The target is a bacterial SPW repeat-containing integral membrane domain-containing protein.

Target sequence: MDQPISRRQHAIPEFTMIPSIAAAPAAFGFTHDKTASTLCYVLSGTALLSALFTRAEWGAVKVIPYKTHLALDAVSGLTALAAPWLFGFAKNTRARNAFLAMGAIASIVTALSRPEEMPKYRTR

Starting nanobody, numbered sequentially along the chain: QVQLQESGGGLVQAGGSLRLSCAVSGITSSIGAEYWYRQAPGKQRELVAIIIPGVYPFYADSAKGRFTISRDNTKNTVYLQMDNLKPEDTAVYYCNAVTIRHDYWGQGTQVTVSS

The two are predicted to dock like this:
């Protein structure tokens, strides 16, 4: 599969999605749904920590391999897609649609992201 | 056709300041992240600073406290303010603008810091 999104380009969706996920309960009107709202805040917070600790140009503390960061993004995206049914808010149309949209975008961006480590951290 | 033009380089004494500009033409919007790199003779190109809209700028350790990256969205121009310059800052400085689909580079501007 062609993976056109470079590590430097990946910063764009990463830092766009983090605040967007945290804002989703207010923006989509499901703040009253504590399960869906809390999950948004958890997903956003863990994504932020993952991004700040990744071995990428835009990482503040370069500890986590970039490939590991992409795996965490994939898990987050798939979790968001399944969350309405796993956590019992599928009948909340606003929350469900928000999670499906965010999960689809995250999963697609991750699938299109090239899993190349920074040259400094390549083992071979 | 998108083009990046760096300017503002030149010769400066140690302790002096320069302000580099990177003007983006041929695109109306949506540069998602902008990077400044530098390359000294005989060395690998190294990251200096990053600006992402709505996010705090990131700086390499060598630049922290001395360099400031900023953006003027009305002019589609990114600035690198370089203060307290040292001879070690001598390099060709490159502007890199990325979008999800494209990666654009400028031609570079020479910065020379004399002792």
């Amino acid at each position: 599969m062609d993976q056109p999104i470079s590590r430097r380009q990946h910063a764009i969706p990463e830092f766009t999605m983090i605040p967007s996920i945290a804002a989703a309960p207010a923006a989509f009107g499901f703040t009253h749904d504590k399960t869906a709202s809390t999950l948004c805040y958890v997903l956003s917070g863990t994504a932020l920590l993952s991004a700040l600790f990744t071995r990428a140009e835009w990482g503040a503390v370069k500890v986590i391999p970039y490939k590991t960061h992409l795996a965490l993004d994939a898990v987050s995206g798939l979790t968001a897609l399944a969350a309405p049914w796993l956590f019992g808010f599928a009948k909340n149309t606003r929350a469900r649609n928000a999670f499906l949209a965010m999960g689809a975008i995250a999963s697609i961006v991750t699938a299109l992201s090239r899993p190349e480590e920074m040259p400094k951290y390549r083992t071979r | 056709q998108v083009q990046l033009q760096e300017s503002g380089g030149g010769l400066v004494q140690a302790g002096g300041s320069l302000r580099l500009s990177c003007a983006v033409s041929g695109i109306t919007s949506s540069i998602g992240a902008e990077y400044w790199y530098r390359q000294a003779p005989g060395k690998q190109r190294e990251l200096v600073a990053i600006i992402i809209p709505g996010v705090y700028p990131f700086y390499a350790d060598s630049a922290k406290g001395r360099f400031t990256i900023s953006r003027d969205n009305t002019k589609n121009t990114v600035y690198l303010q370089m203060d307290n310059l040292k001879p070690e800052d001598t390099a060709v400085y490159y502007c890199n603008a990325v979008t999800i689909r494209h990666d654009y580079w400028g031609q570079g501007t020479q910065v020379t810091v004399s002792s």

All structures and binding effects described here are computed predictions, and none is an experimental measurement.

What happens when the starting nanobody takes p.Gly32Val in CDR1 and p.Arg101Asn in CDR3?

Predicted affinity falls sharply. In the starting design, which stays the baseline, Gly32 only grazes target Ile12 and Arg101 only grazes target Gln9. The variant cannot be placed reliably on the target. Such light contacts hardly explain the loss, though valine may restrict a loop that relies on glycine's flexibility.

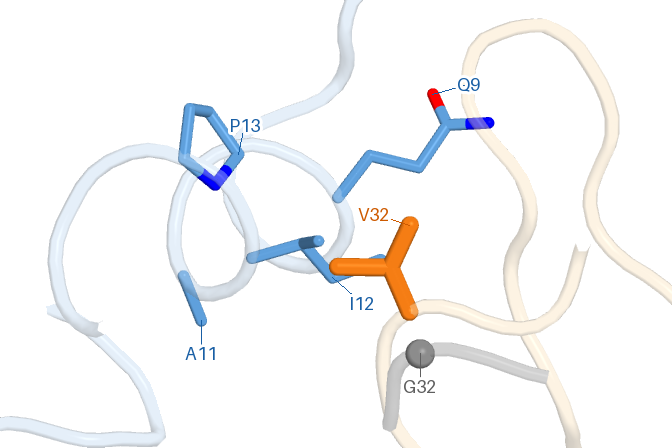
Binder p.Gly32Val is overlaid on the baseline pose, with the old residue gray, the new one orange, and target Gln9, Ala11, Ile12 and Pro13 blue. These views use one predicted model apiece and draw its polar contacts as dashes; some don't hold up in repeat predictions, and the text doesn't count them.

How does the CDR1 pair p.Gly32Thr and p.Tyr35Thr fare?

It brings a large fall in predicted affinity. The baseline's Tyr35 hydrogen-bonds to the backbone of target Arg8 and lies against both that residue and target Glu57. Threonine is probably too short to do the same, but the variant has no dependable modelled complex, and either mutation could be responsible.

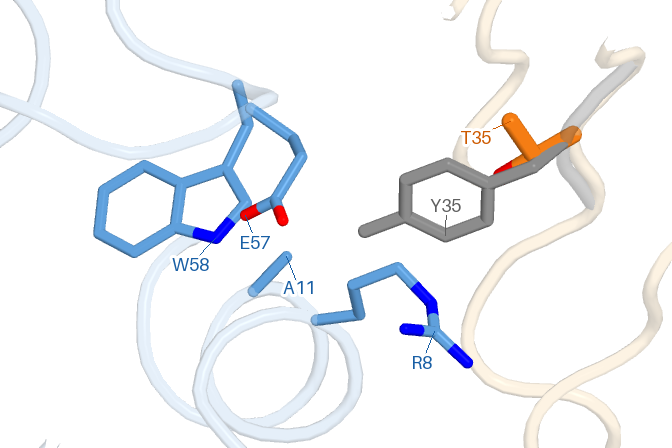
Binder p.Tyr35Thr is overlaid on the baseline pose beside target Arg8, Ala11, Glu57 and Trp58.

What if the same positions receive p.Gly32Arg and p.Tyr35His?

Predicted affinity again falls steeply, and the binding arrangement becomes uncertain. Histidine keeps an aromatic ring but lacks tyrosine's reach toward the backbone of target Arg8, while arginine adds bulk and charge near the hydrophobic target Ile12. Both may contribute.

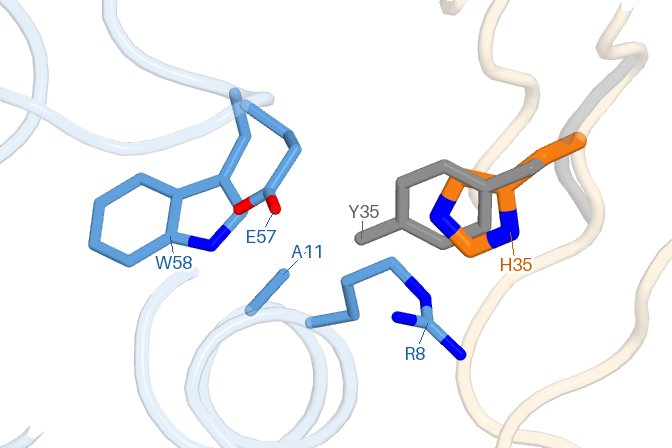
Binder p.Tyr35His is superimposed on the baseline pose with target Arg8, Ala11, Glu57 and Trp58.

What does p.Asp103Thr in CDR3 do by itself?

Predicted affinity falls far below the baseline. Binder Asp103 forms a salt bridge with target Arg8, which neutral threonine cannot reproduce, and no convincing complex emerges. This single mutation suggests that a negative charge opposite the arginine helps anchor the nanobody.

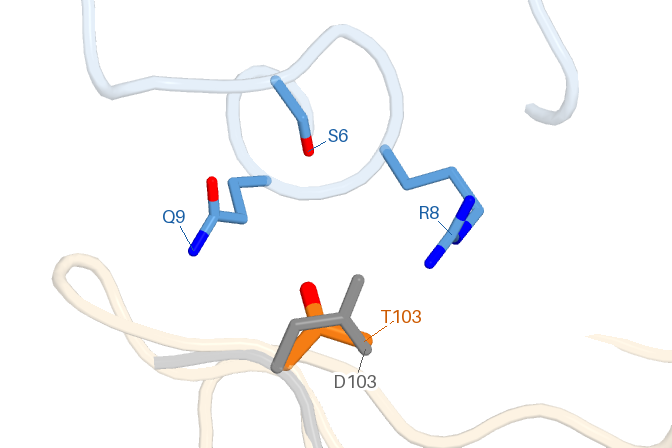
Binder p.Asp103Thr is overlaid on the baseline pose near target Ser6, Arg8 and Gln9.

How does the design respond to p.Val98Leu and p.Ile100Val, both in CDR3?

Predicted affinity rises, and this variant becomes the baseline. Val98 rested against target Gln9, and the longer leucine reaches target Arg8 as well, plausibly covering the nonpolar stems of both side chains. Val100 keeps the backbone hydrogen bond to target Gln9 but packs against target Ile12, where isoleucine met Ile5 and Pro13. Binder Phe58 also gains contact with target Phe15. This comparison alone cannot divide the credit between the mutations.

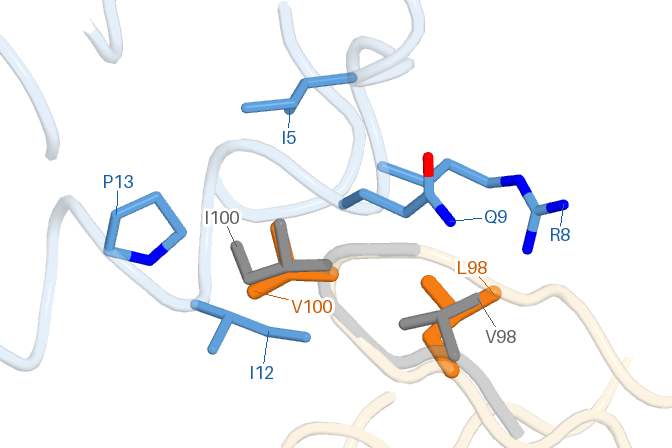
Binder p.Val98Leu and p.Ile100Val appear with target Ile5, Arg8, Gln9, Ile12 and Pro13.

What follows from p.Tyr35Thr alone on this baseline?

The result is a steep fall in predicted affinity, with no reliable placement on the target. Gly32 is intact this time, so replacing the tyrosine is enough to do the damage. Threonine has a hydroxyl too, but apparently cannot replace a long ring that lies against target Arg8 and Glu57 while bonding to the arginine's backbone.

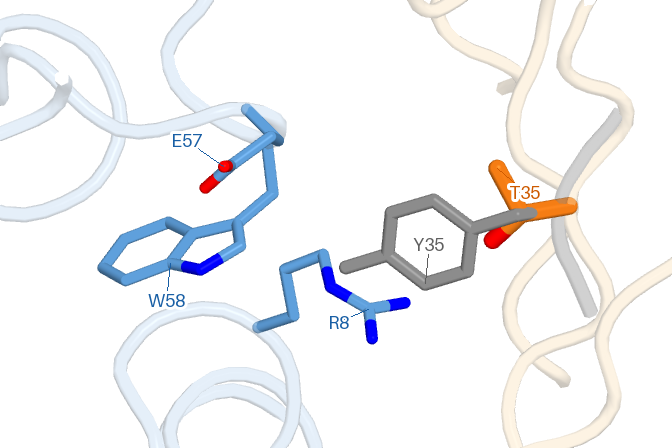
Binder p.Tyr35Thr is superimposed on the baseline pose beside target Arg8, Glu57 and Trp58.

What is the effect of p.Ala33Gly in CDR1 with p.His102Ser in CDR3?

Predicted affinity falls heavily, leaving the complex poorly defined. In the baseline, Ala33 sits against target Ile12, and the backbone of His102 hydrogen-bonds to target Gln9. Glycine removes the packing methyl group and may loosen the loop. Serine could in principle keep the backbone bond, but its own effect is not isolated.

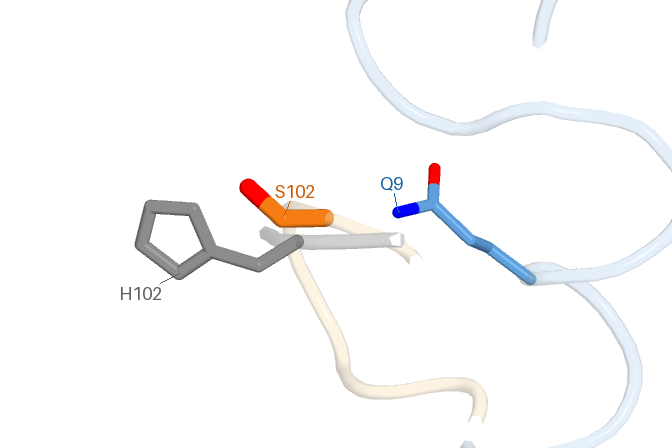
Binder p.His102Ser is shown with target Gln9.

Which way does p.Leu98Phe in CDR3 move the prediction?

Predicted affinity falls by a wide margin. Binder Leu98 fits against target Arg8 and Gln9, whereas the phenylalanine variant has no trustworthy bound position. Since valine and leucine are both accommodated, the likely problem is the size and rigidity of the ring.

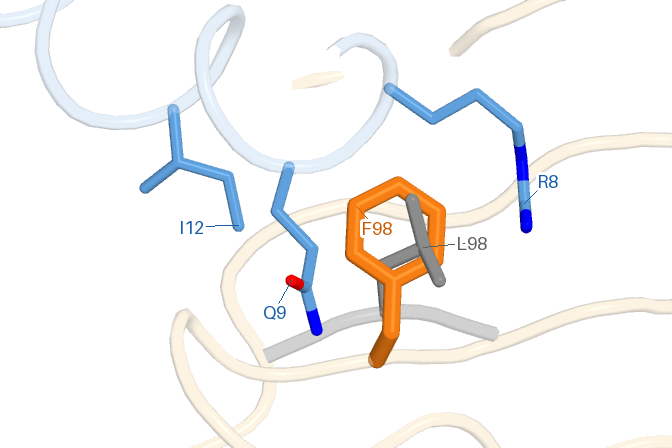
Binder p.Leu98Phe is shown among target Arg8, Gln9 and Ile12.

How does p.Asp103Ile in CDR3 compare with the baseline?

A large fall in predicted affinity follows, and the model settles on no clear complex. Isoleucine puts a hydrocarbon where aspartate paired with the charge of target Arg8. Both polar threonine and nonpolar isoleucine fare badly here, which points to the missing carboxylate, although their shared branching near the backbone could also matter.

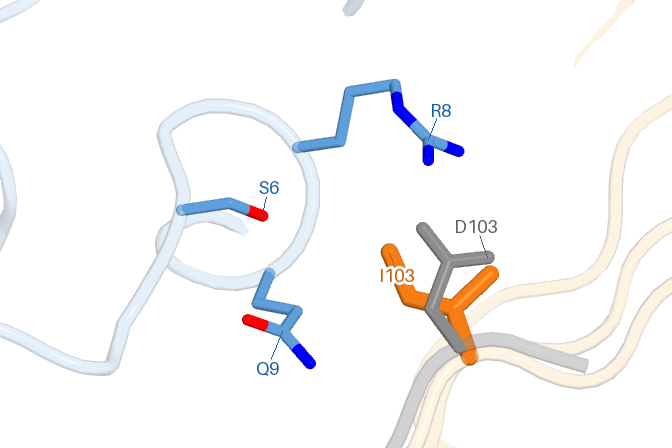
Binder p.Asp103Ile is overlaid on the baseline pose with target Ser6, Arg8 and Gln9.

What comes of pairing p.Ala33Gly in CDR1 with p.Arg101Thr in CDR3?

Predicted affinity falls sharply. Gly33 loses alanine's steady contact with target Ile12, while Thr101 brushes target Gln9 much as arginine did. Elsewhere, binder Tyr35 loses its hydrogen bond to the backbone of target Arg8, and binder Ile50 and Ile52 come away from target Trp58 and Phe15, respectively. Both variants carrying Gly33 do poorly, suggesting that alanine helps seat the surrounding interface.

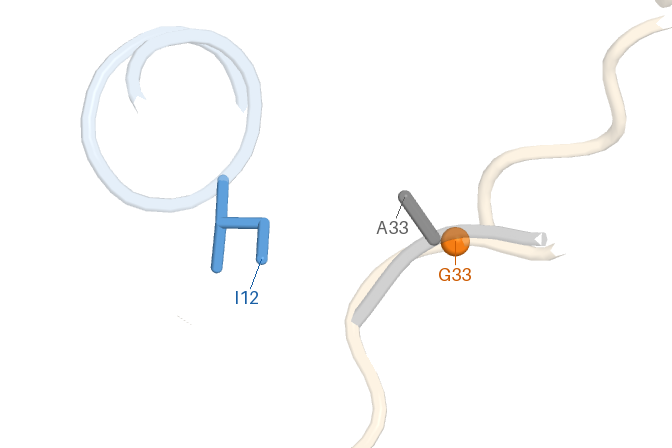
Binder p.Ala33Gly is shown next to target Ile12.

What do p.Tyr56Leu in CDR2 and p.Thr99Tyr in CDR3 do together?

They make predicted affinity fall far, with no credible docked arrangement. Binder Tyr56 only skims target Leu52 and Ala60, and Thr99 bonds through its backbone to target Gln9. A bulky ring at position 99 might displace that backbone, but the loss of the ring at position 56 could matter as well.

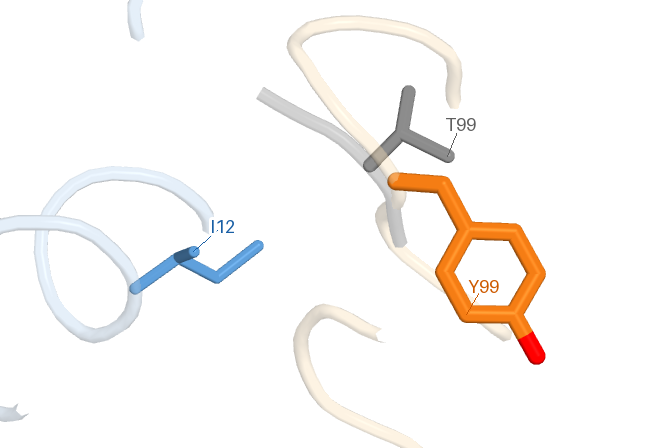
Binder p.Thr99Tyr is superimposed on the baseline pose near target Ile12.

How does a variant with p.Phe58Ala in CDR2 and p.Asp103Ser in CDR3 perform?

Its predicted affinity falls steeply, and its position on the target is unresolved. Alanine removes the ring that lay against target Phe15 and Trp58, and serine removes the charge that paired with target Arg8. The earlier Asp103 mutations suggest that losing the salt bridge could suffice, so the importance of binder Phe58 remains open.

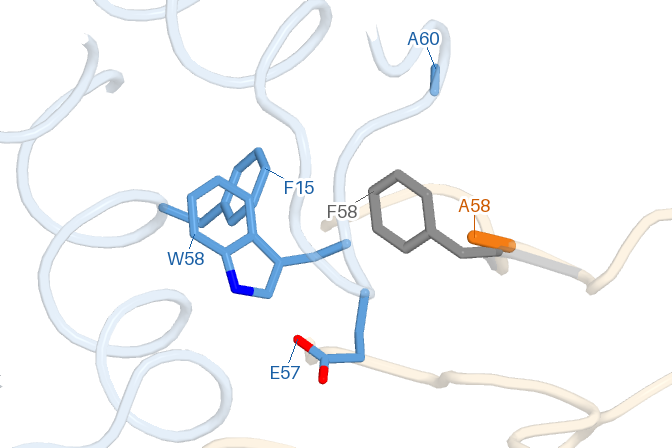
Binder p.Phe58Ala is overlaid on the baseline pose with target Phe15, Glu57, Trp58 and Ala60.

What results from p.Pro53Asn in CDR2 alongside p.Arg101Thr in CDR3?

Predicted affinity rises greatly, and both mutations enter the baseline. Pro53 had no lasting target contact, whereas Asn53, with its polar amide, hydrogen-bonds to target Thr16. Nearby, binder Ile52 gains packing against target Ala11 and Trp58, and binder Tyr56 replaces Val55 against target Phe15. Thr101 still only grazes target Gln9. The contacts make asparagine the likelier source of the gain, though it is not tested alone.

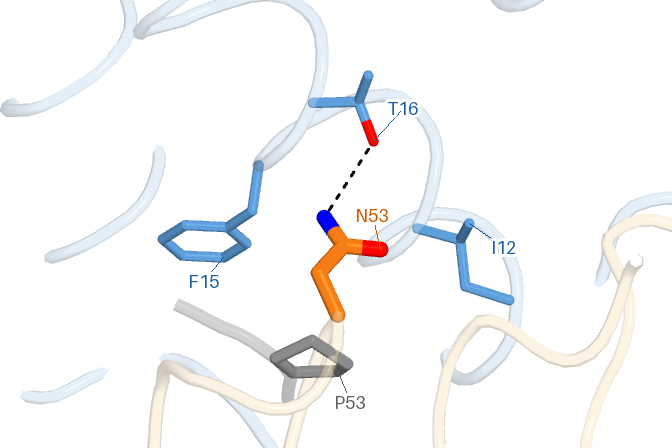
Binder p.Pro53Asn appears with target Ile12, Phe15 and Thr16.

What happens with p.Pro57Lys in CDR2?

Predicted affinity rises, so Lys57 is carried forward. Neither proline nor lysine holds a steady contact with the target here, so the contacts do not explain the gain. A freer backbone or the added positive charge might help indirectly.

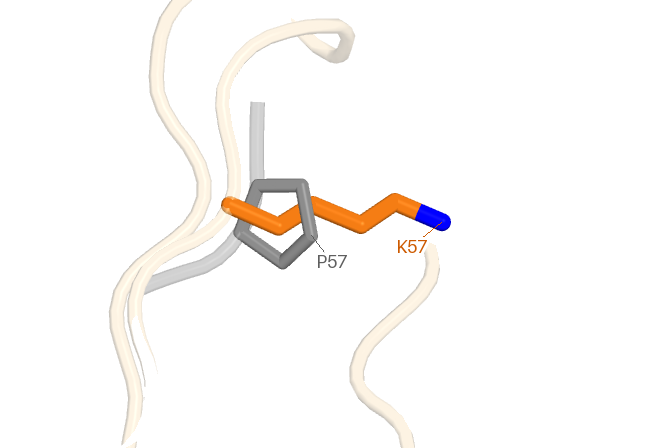
Binder p.Pro57Lys is shown with no target residue close enough to draw.

How does the neighboring CDR2 mutation p.Tyr56Arg turn out?

Predicted affinity falls, and the baseline keeps tyrosine. Arginine still lies against target Phe15, and binder Phe58 even gains contact with target Leu52. An aromatic ring probably suits the target's phenylalanine better than a flexible, charged side chain does, so keeping a contact need not preserve its value.

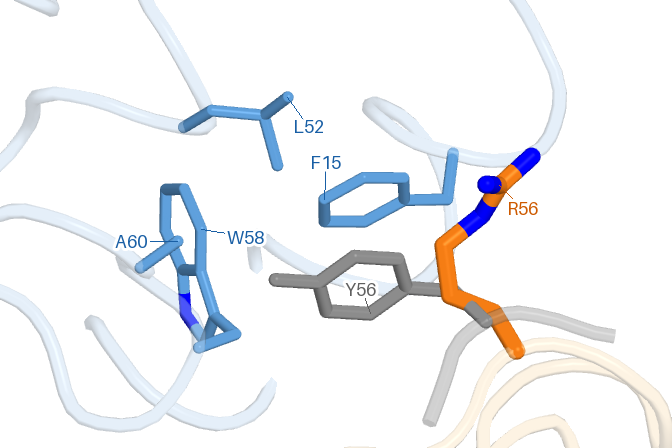
Binder p.Tyr56Arg appears with target Phe15, Leu52, Trp58 and Ala60.

What changes when CDR2 takes p.Ile52Met and p.Asn53Ile?

There is a fall in predicted affinity, and neither mutation is kept. Met52 still meets target Ala11 and Phe15 but trades target Trp58 for Ile12. Ile53 packs against target Phe15, yet its side chain cannot make the baseline asparagine's hydrogen bonds to target Thr16 and the backbone of target Ile12. Binder Tyr35 also loses its bond to target Arg8 and its contact with target Glu57. The new hydrophobic packing seems not to repay these losses.

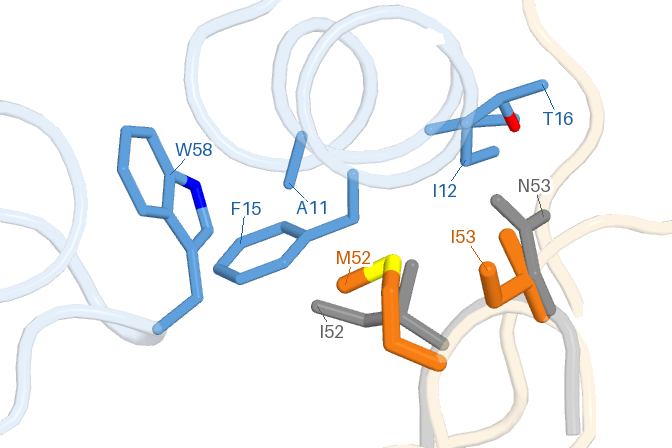
Binder p.Ile52Met and p.Asn53Ile are shown with target Ala11, Ile12, Phe15, Thr16 and Trp58.

What does p.Val100Ile, a return to the starting residue in CDR3, do?

Predicted affinity is essentially unchanged, and valine stays. Both residues touch target Ile5 and bond through their backbone to target Gln9, with isoleucine meeting target Pro13 in place of Ile12. This tolerance suggests that Leu98 drove the earlier paired gain, although the surrounding sequence has since changed.

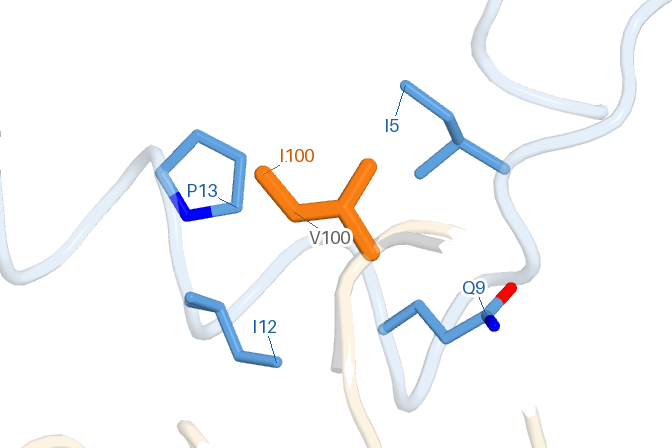
Binder p.Val100Ile appears with target Ile5, Gln9, Ile12 and Pro13.

The best design overall carries p.Pro53Asn, p.Pro57Lys, p.Val98Leu, p.Ile100Val and p.Arg101Thr. Its predicted affinity is far above that of the starting nanobody, and its interface is modelled with confidence.

Final sequence: QVQLQESGGGLVQAGGSLRLSCAVSGITSSIGAEYWYRQAPGKQRELVAIIINGVYKFYADSAKGRFTISRDNTKNTVYLQMDNLKPEDTAVYYCNALTVTHDYWGQGTQVTVSS

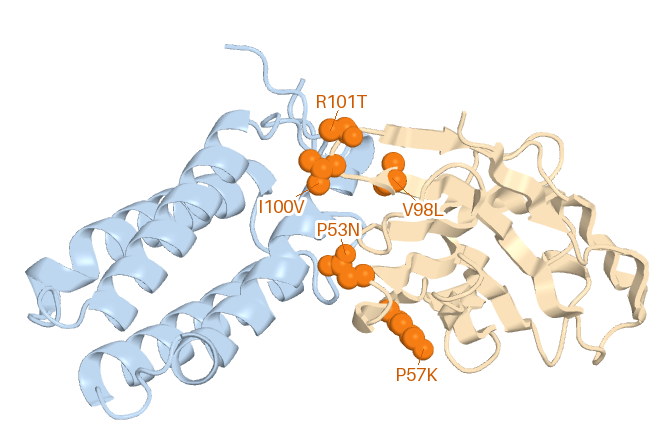
The whole final complex shows the target in pale blue and the binder in pale orange, with side chains that differ from the start as orange spheres.

The predictions favor a binder that surrounds the target's helical Arg8 and Gln9. On the binder, Asp103 supplies a negative charge for the arginine, Asn96 a hydrogen bond, and Tyr35 a long aromatic side chain that also bonds to its backbone. Position 98 suits a medium aliphatic residue such as leucine, while the backbone at positions 99, 100 and 102 holds the glutamine. Either valine or isoleucine serves at 100.

Farther along the helix, they favor a small nonpolar Ala33 against target Ile12, a hydrogen-bonding Asn53 at target Thr16, and an aromatic Tyr56 against target Phe15. The binder's hydrophobic Leu47, Ile50, Ile52 and Phe58 together cover the target loop at Glu57 and Trp58, and lysine is preferred to proline at binder position 57.

The clearest changes to avoid are removing the charge at binder position 103, shortening Tyr35, putting phenylalanine at 98 and putting arginine at 56. Replacing Gly32, reducing Ala33 to glycine and making position 53 hydrophobic also look unfavorable in the predictions, though that evidence comes only from paired mutations.